Designing a minibinder against kynurenine formamidase

The binder covers a patch of bacterial kynurenine formamidase made of exposed beta strands and the loops beside them. It is a 72-residue minibinder that meets this surface with two helices and the loop between them. Every structure and every effect on binding described here is computed, not measured.

Target sequence: MSHWLDISAPLSVKTASFPGDTPFTRIWTSNMNEGAICNVSAFSMSPHVGTHADAPYHYGDEGATMEEADLSLYIGRARVIDVSHVNGLITKEDLAQHDLRSVSRLLVRTNSYPDIEYFTKTYSAFAPDAVDYLAELGIRLVGIDTPSVDPSTSKDLPAHQRFRIHGMRILETLRLAHVDCGDYELIALPLRIVGSDASPIRAVLRAV

Starting binder, the first running best: MTEEDRENAERVAAAYKQFADQIFSNHPSKLDELFRQARDYFKRQYGELGLTAVELTVKNDAGEELTVRLDI

Co-folded model of the target and the binder:
């Protein structure tokens, strides 16, 4: 039986944002419990809240915006690996322990950001040489279960810049604790938000 | 609170004000719900960093102003 595993964080008013970013906020502008004929809400949020895809524009001023995304990057075979033994930066050496030949989409479990309702500053992130290594292997999409591919204290976003240089794409705040390592069919389509630096996504996996 | 923490909280407050101005103009009876969400968010993310209160001034399209204090 094929079953879709949801690897998305719940998106709610409780979801933590990167410090200073606009949180998810929702107001019900029409409620059936108050006599309206339907329920309607409005919400605001940074597109980087919760499980999301970064557009190249996020990390390069001349980069493509979200509506220009090559959708084929966000649908297809993906491999889930575990690096939860790593504290801090994930290095080339850490990734070299895995057979990543013929992988074009890689999802990396750190288990270093378990609570999506509180922003933890100390999550694992990529060393720049790790990103270069993945690029050498032909990987084009990288997902991680942390709020960023760079440490929260970063002043210059060195991992993002390696993604920019290699033309690679990023998924962040995936939920991977309940997922076995291995190969899956991934769907993680971004929304067609004109001019945007990121998009919320509903990321799902199906066993192959 | 560090100066960076305070700056981050101020940006979040400005974001809440921007949305609240629209709610004040179009659905003023829903402002209390928005303020509750904001207080809860500030408590959750900034309470342990030393934030004790946030003041929001919201303004509708008729020029009316409302200032509320969110105790954290």
């Amino acid at each position: 039986m094929s079953h879709w595993l949801d690897i998305s964080a719940p998106l709610s008013v409780k979801t933590a944002s990167f410090p200073g970013d606009t949180p998810f906020t929702r107001i019900w502008t029409s409620n059936m419990n108050e006599g309206a004929i339907c329920n309607v809400s409005a919400f605001s949020m940074s597109p980087h809240v919760g499980t999301h895809a970064d557009a190249p524009y996020h990390y390069g001023d001349e980069g493509a915006t979200m509506e220009e995304a090559d959708l084929s990057l966000y649908i297809g075979r993906a491999r889930v690996i575990d690096v939860s033994h790593v504290n801090g930066l994930i290095t080339k050496e850490d990734l070299a322990q895995h057979d990543l030949r013929s992988v074009s989409r890689l999802l990396v479990r750190t288990n270093s950001y378990p609570d999506i309702e509180y922003f933890t500053k100390t999550y694992s992130a990529f060393a720049p040489d790790a990103v270069d290594y993945l690029a050498e292997l032909g990987i084009r999409l990288v997902g991680i279960d942390t709020p960023s591919v760079d440490p929260s204290t970063s002043k210059d976003l060195p991992a993002h810049q390696r993604f920019r240089i290699h033309g690679m794409r990023i998924l962040e705040t995936l939920r991977l604790a309940h997922v076995d390592c291995g190969d899956y069919e991934l769907i993680a389509l971004p929304l067609r938000i004109v001019g945007s630096d990121a998009s919320p996504i509903r990321a799902v996996l199906r066993a192959v | 609170m560090t100066e960076e923490d305070r700056e981050n909280a101020e940006r979040v407050a400005a974001a809440y004000k921007q949305f609240a101005d629209q709610i004040f103009s179009n659905h003023p009876s829903k402002l209390d719900e928005l303020f509750r969400q904001a207080r809860d968010y500030f408590k959750r993310q900034y309470g342990e960093l030393g934030l004790t209160a946030v003041e929001l001034t919201v303004k509708n399209d008729a020029g009316e102003e409302l200032t509320v204090r969110l105790d954290i």

1. What happens when Y16L and K30Y are made together? The pair is expected to hurt greatly. Originally, binder Tyr16 rests on target Pro23 and Thr25, while binder Lys30 touches target Ile27, hydrogen-bonds to the Trp28 backbone and forms a salt bridge with Glu34. The mutant has no reliable pose, so neither mutation can be singled out.

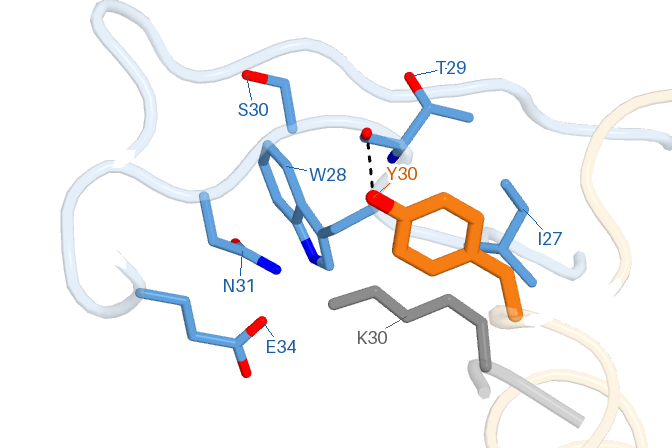
K30Y near target Ile27, Trp28 and Glu34, with the old side chain gray, the new one orange and target residues blue. These views use one predicted model apiece and draw its polar contacts as dashes; the description keeps to bonds found in a majority of the models.

2. How does K30F fare alone? It is expected to hurt. The ring lies against target Ile27, Trp28 and Thr29, but cannot make lysine's hydrogen bond or salt bridge. The extra packing apparently does not repay those losses.

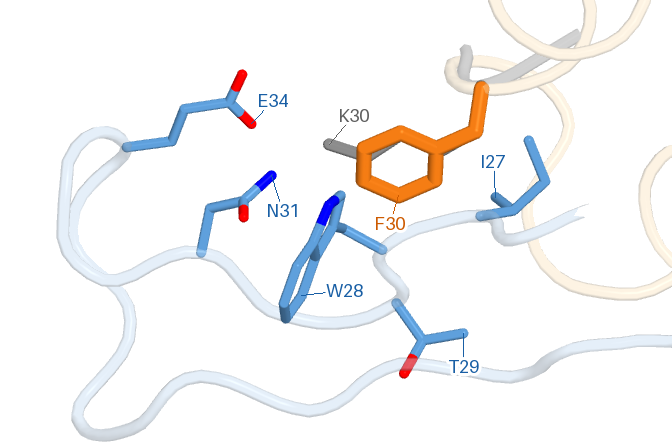
K30F beside target Ile27, Trp28, Thr29 and Glu34.

3. What do V12L and Y41I do? They are expected to hurt badly. Binder Val12 normally fits against target Gly20 and Pro23, and binder Tyr41 touches Pro23 and hydrogen-bonds to Ser17. Leucine adds bulk and isoleucine has no hydroxyl. Either could matter, but the modelled pose is too uncertain to tell.

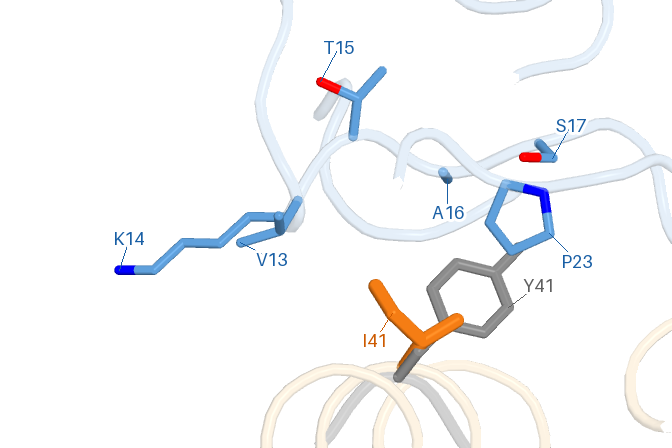
Y41I, overlaid on the earlier design's pose, near target Ser17 and Pro23.

4. What follows from adding a hydroxyl with F19Y? Binding is expected to stay about the same. Binder Phe19 spans target Thr25, Ile27, Ala42, Phe43 and Ser44. Tyrosine keeps Thr25 and Ser44 and hydrogen-bonds to the Ala42 backbone, seemingly an even trade for the lost packing. The running best keeps Phe19.

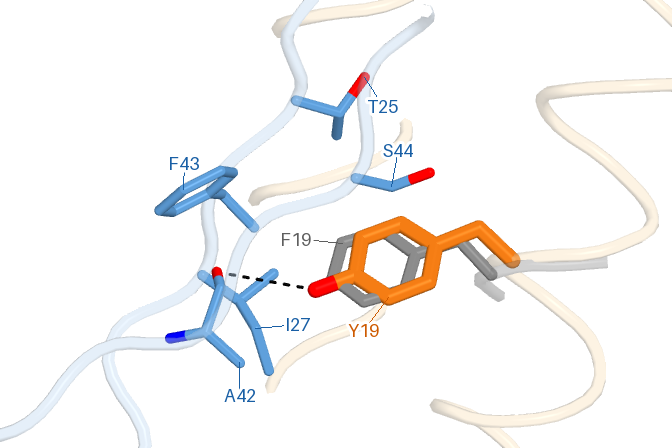
F19Y among target Thr25, Ile27, Ala42, Phe43 and Ser44.

5. How does the binder respond to Y16E with Y41H? This design is expected to hurt severely, and no dependable pose emerges. Both tyrosines had flanked target Pro23. Aromatic rings stack well on proline, and a charged glutamate and a smaller, polar histidine may be poor substitutes.

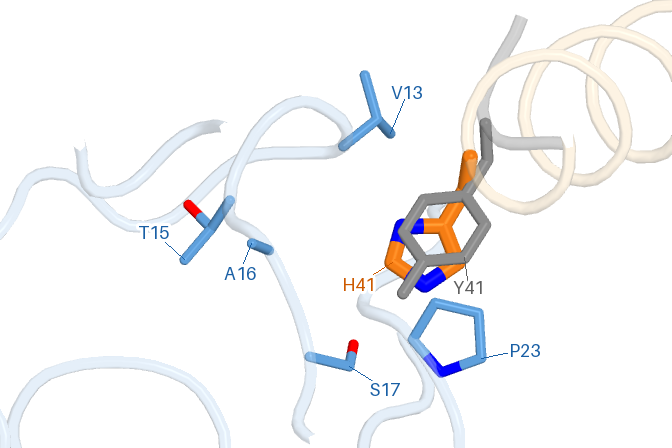
Y41H near target Ala16, Ser17 and Pro23.

6. What does Y16N do by itself? It is expected to hurt greatly, leaving the binder's placement uncertain. A short amide probably cannot cover target Pro23 and Thr25 as tyrosine does. Losing this ring could therefore be enough to explain designs 1 and 5.

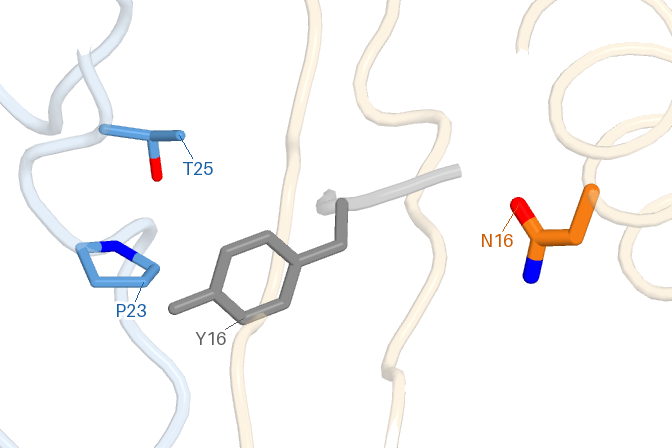
Y16N, overlaid on the earlier design's pose, beside target Pro23 and Thr25.

7. What about Y16F? It is expected to hurt, though less than asparagine. The ring still meets target Pro23 and Thr25, but binder Gln37 loses target Val13, and binder Gln45 loses its hydrogen bond to the target Phe119 backbone. The hydroxyl may help seat the binder, though it shows no hydrogen bond of its own to the target.

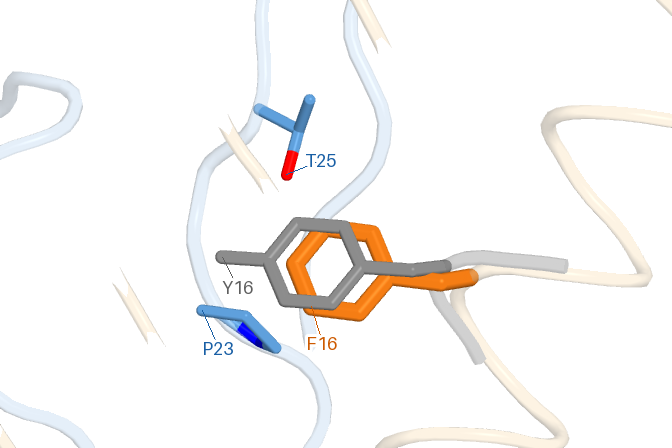
Y16F beside target Pro23 and Thr25.

8. What comes of R11M with H27W? Together they are expected to hurt. Methionine touches target Gly20 as arginine did, and tryptophan adds target Ile27 to histidine's contact with Thr29. Binder Glu33 gains a hydrogen bond to the target Trp28 backbone, but binder Phe19 and Leu34 leave Ile27. The larger ring may displace them, though its effect is not isolated.

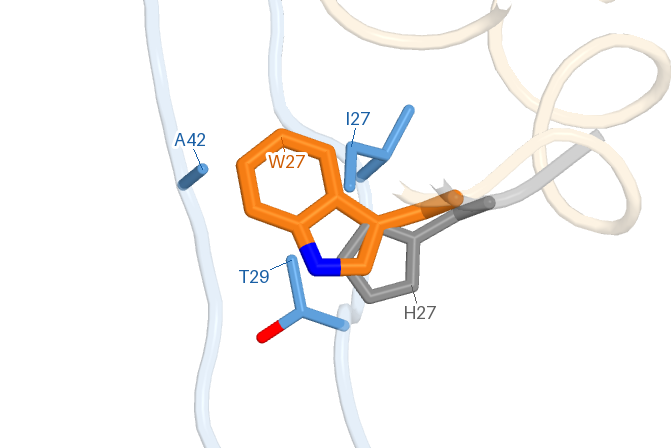
H27W near target Ile27, Thr29 and Ala42.

9. How does A15N affect the first helix's hold? It is expected to make little difference. Asparagine keeps alanine's contact with target Thr22 and adds hydrogen bonds to that residue and the Gly20 backbone. Binder Phe19 and Leu34 lose target Ile27, which may offset the gain. Ala15 stays.

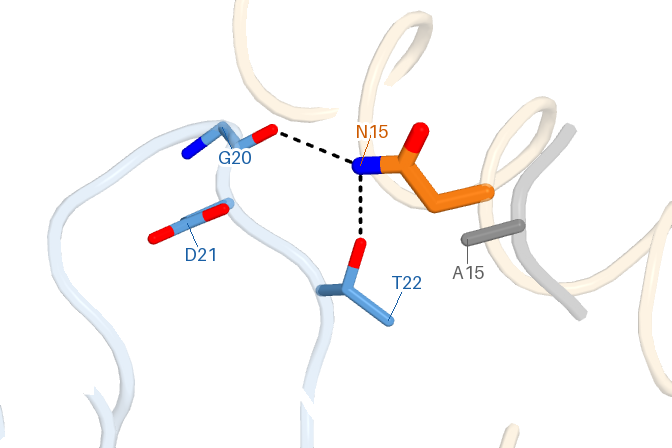
A15N beside target Gly20, Asp21 and Thr22.

10. What is the effect of N8K? It is expected to help, and this design becomes the running best. Lysine lies against target Pro19 and Gly20 just as asparagine did, so the contacts do not explain the gain. Lysine's greater preference for helices is one possibility.

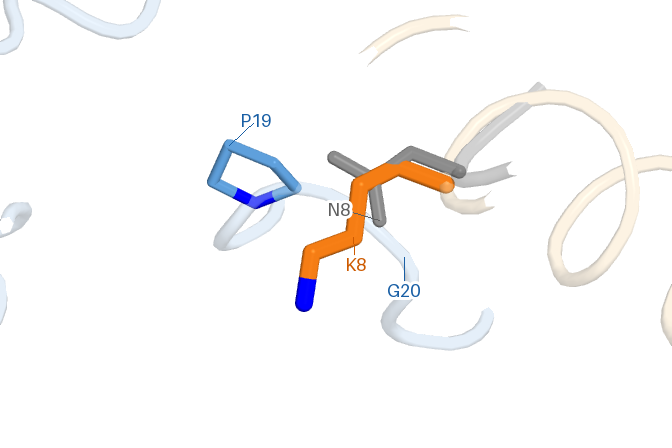
N8K beside target Pro19 and Gly20.

11. What if K8N reverses that mutation while T52K is added? The combination is expected to help and gives a new running best. Binder Asn8 again meets target Pro19 and Gly20, and loop position 52 has no lasting target contact as either threonine or lysine. Only T52K now differs from the start, so it accounts for the net gain, by a route the contacts do not reveal.

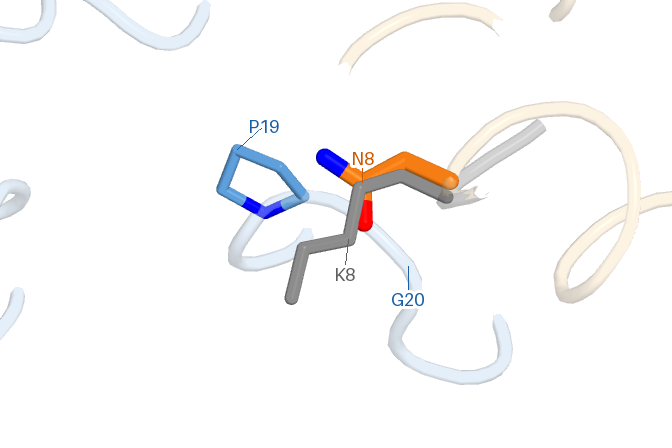
K8N beside target Pro19 and Gly20.

12. How do N8Y and A15F fare together? They are expected to hurt badly, and the binder has no convincing pose. Binder Asn8 and Ala15 had sat against the target loop carrying Pro19, Gly20 and Thr22. One or both rings may be too bulky there.

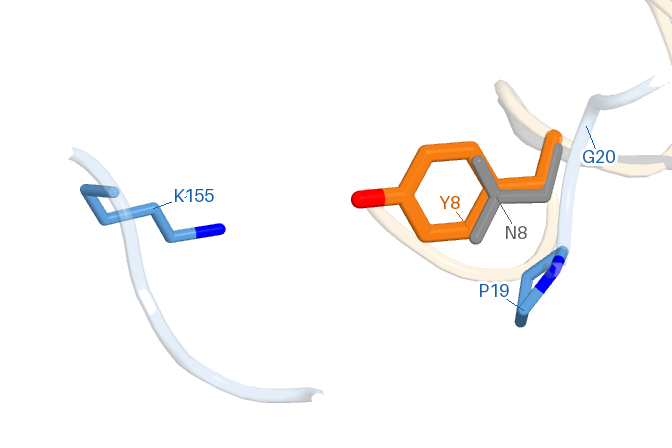
N8Y near target Pro19, Gly20 and Lys155.

13. What results from H27F with K30Q? The design is expected to hurt considerably. Phenylalanine keeps histidine's contact with target Thr29. Glutamine retains the hydrogen bond to the target Trp28 backbone but, being neutral, loses the salt bridge to Glu34. Binder Glu33 also leaves target Ile27. As in design 2, the missing charge is a plausible cause, though H27F may contribute.

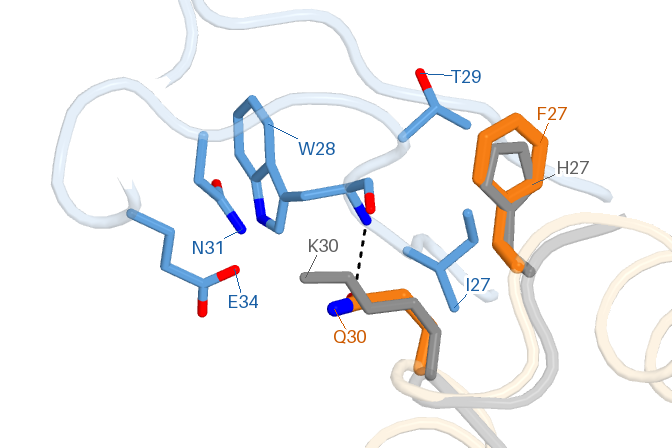
K30Q and H27F near target Ile27, Trp28, Thr29 and Glu34.

14. What do L34I and F42L bring? They are expected to help, and both join the running best. Binder Ile34 touches target Thr25 and Ile27 together, where leucine met only Ile27. Binder position 42 makes no steady target contact before or after. Binder Arg44 gains hydrogen bonds to the target backbone at Lys14 and Glu117, while binder Tyr41 loses its bond to the Ser17 side chain and Gln45 leaves Ala16. The second helix may sit better, but the credit cannot be divided.

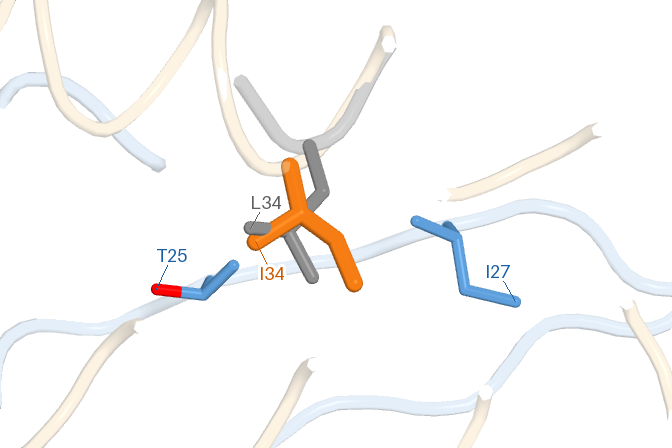
L34I beside target Thr25 and Ile27.

15. What happens with V12A and F19R? They are expected to hurt greatly. Alanine only grazes target Gly20 and loses valine's contact with Pro23. Arginine hydrogen-bonds to target Thr25 and still touches Ser44, but gives up Ile27, Ala42 and Phe43. The new bond probably cannot replace so much nonpolar packing.

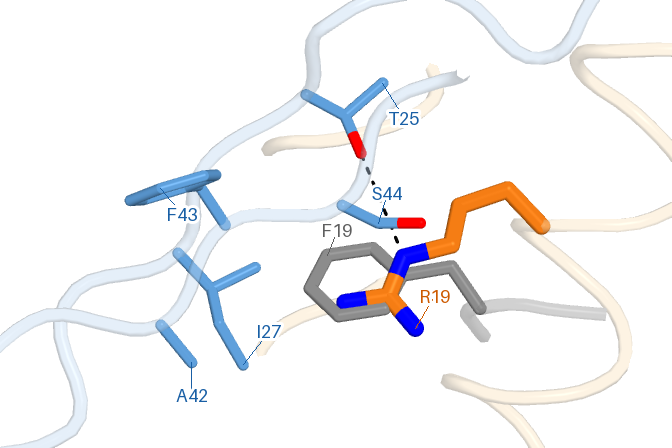
F19R among target Thr25, Ile27, Ala42, Phe43 and Ser44.

16. How does R11Y perform with Q45F? The pair is expected to hurt substantially. Tyrosine keeps arginine's contact with target Gly20. Phenylalanine touches target Ala16 but cannot reproduce glutamine's hydrogen bonds to the Glu117 and Phe119 backbone. The salt bridge from binder Asp5 to target Lys121 also disappears. These polar losses offer a likely explanation, though neither mutation is tested alone.

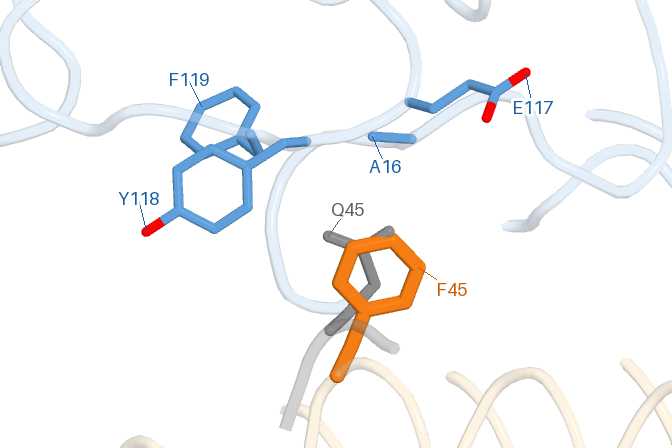
Q45F near target Ala16, Glu117, Tyr118 and Phe119.

17. What is the outcome of Y16E with I34T? This design is expected to hurt severely and yields no trustworthy pose. Polar side chains replace the ring on target Pro23 and Thr25 and the isoleucine on Thr25 and Ile27. Given design 6, losing Tyr16 may suffice, so threonine's effect remains unknown.

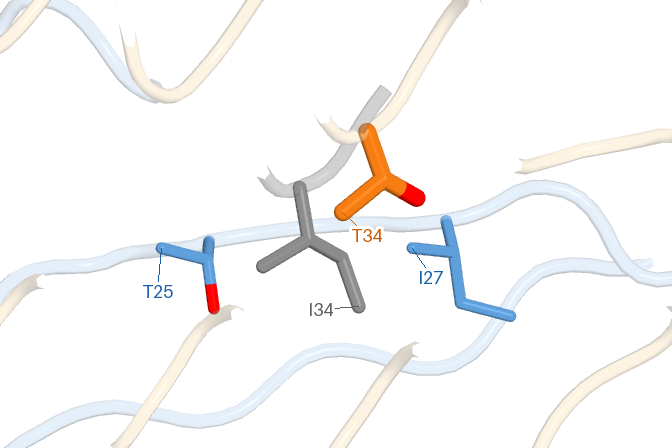
I34T beside target Thr25 and Ile27.

The overall best is design 14, which carries L34I, F42L and T52K. It is predicted to bind far better than the start, with a confidently modelled interface.

Final binder: MTEEDRENAERVAAAYKQFADQIFSNHPSKLDEIFRQARDYLKRQYGELGLKAVELTVKNDAGEELTVRLDI

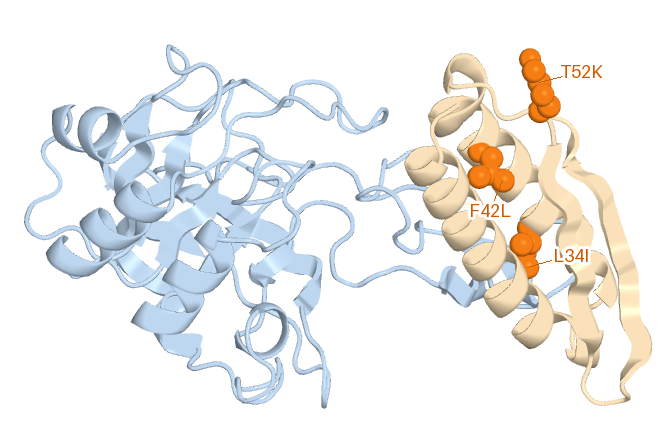
The final complex, with the target pale blue, the binder pale orange and side chains that differ from the start as orange spheres.

The predictions favor a binder that covers target Pro23, Thr25 and Ile27 with aromatic and branched side chains. That means tyrosine at binder position 16, phenylalanine or tyrosine at 19, and isoleucine at 34, which was selected together with Leu42. Val12 and Tyr41 complete the packing around Pro23, though neither is changed alone.

Around this core, the predictions favor polar partners: binder Lys30 for target Glu34 and the Trp28 backbone, and binder Arg44 and Gln45 for exposed loop backbone. Binder Glu4 and Asp5 pair with target Lys155 and Lys121, and Lys52 appears to help without a steady contact. The predictions argue against replacing binder Tyr16, removing the charge at 30, or placing rings at both 8 and 15. They also disfavor designs that exchange Phe19 for arginine or Gln45 for a ring, although each of those mutations comes with a second change.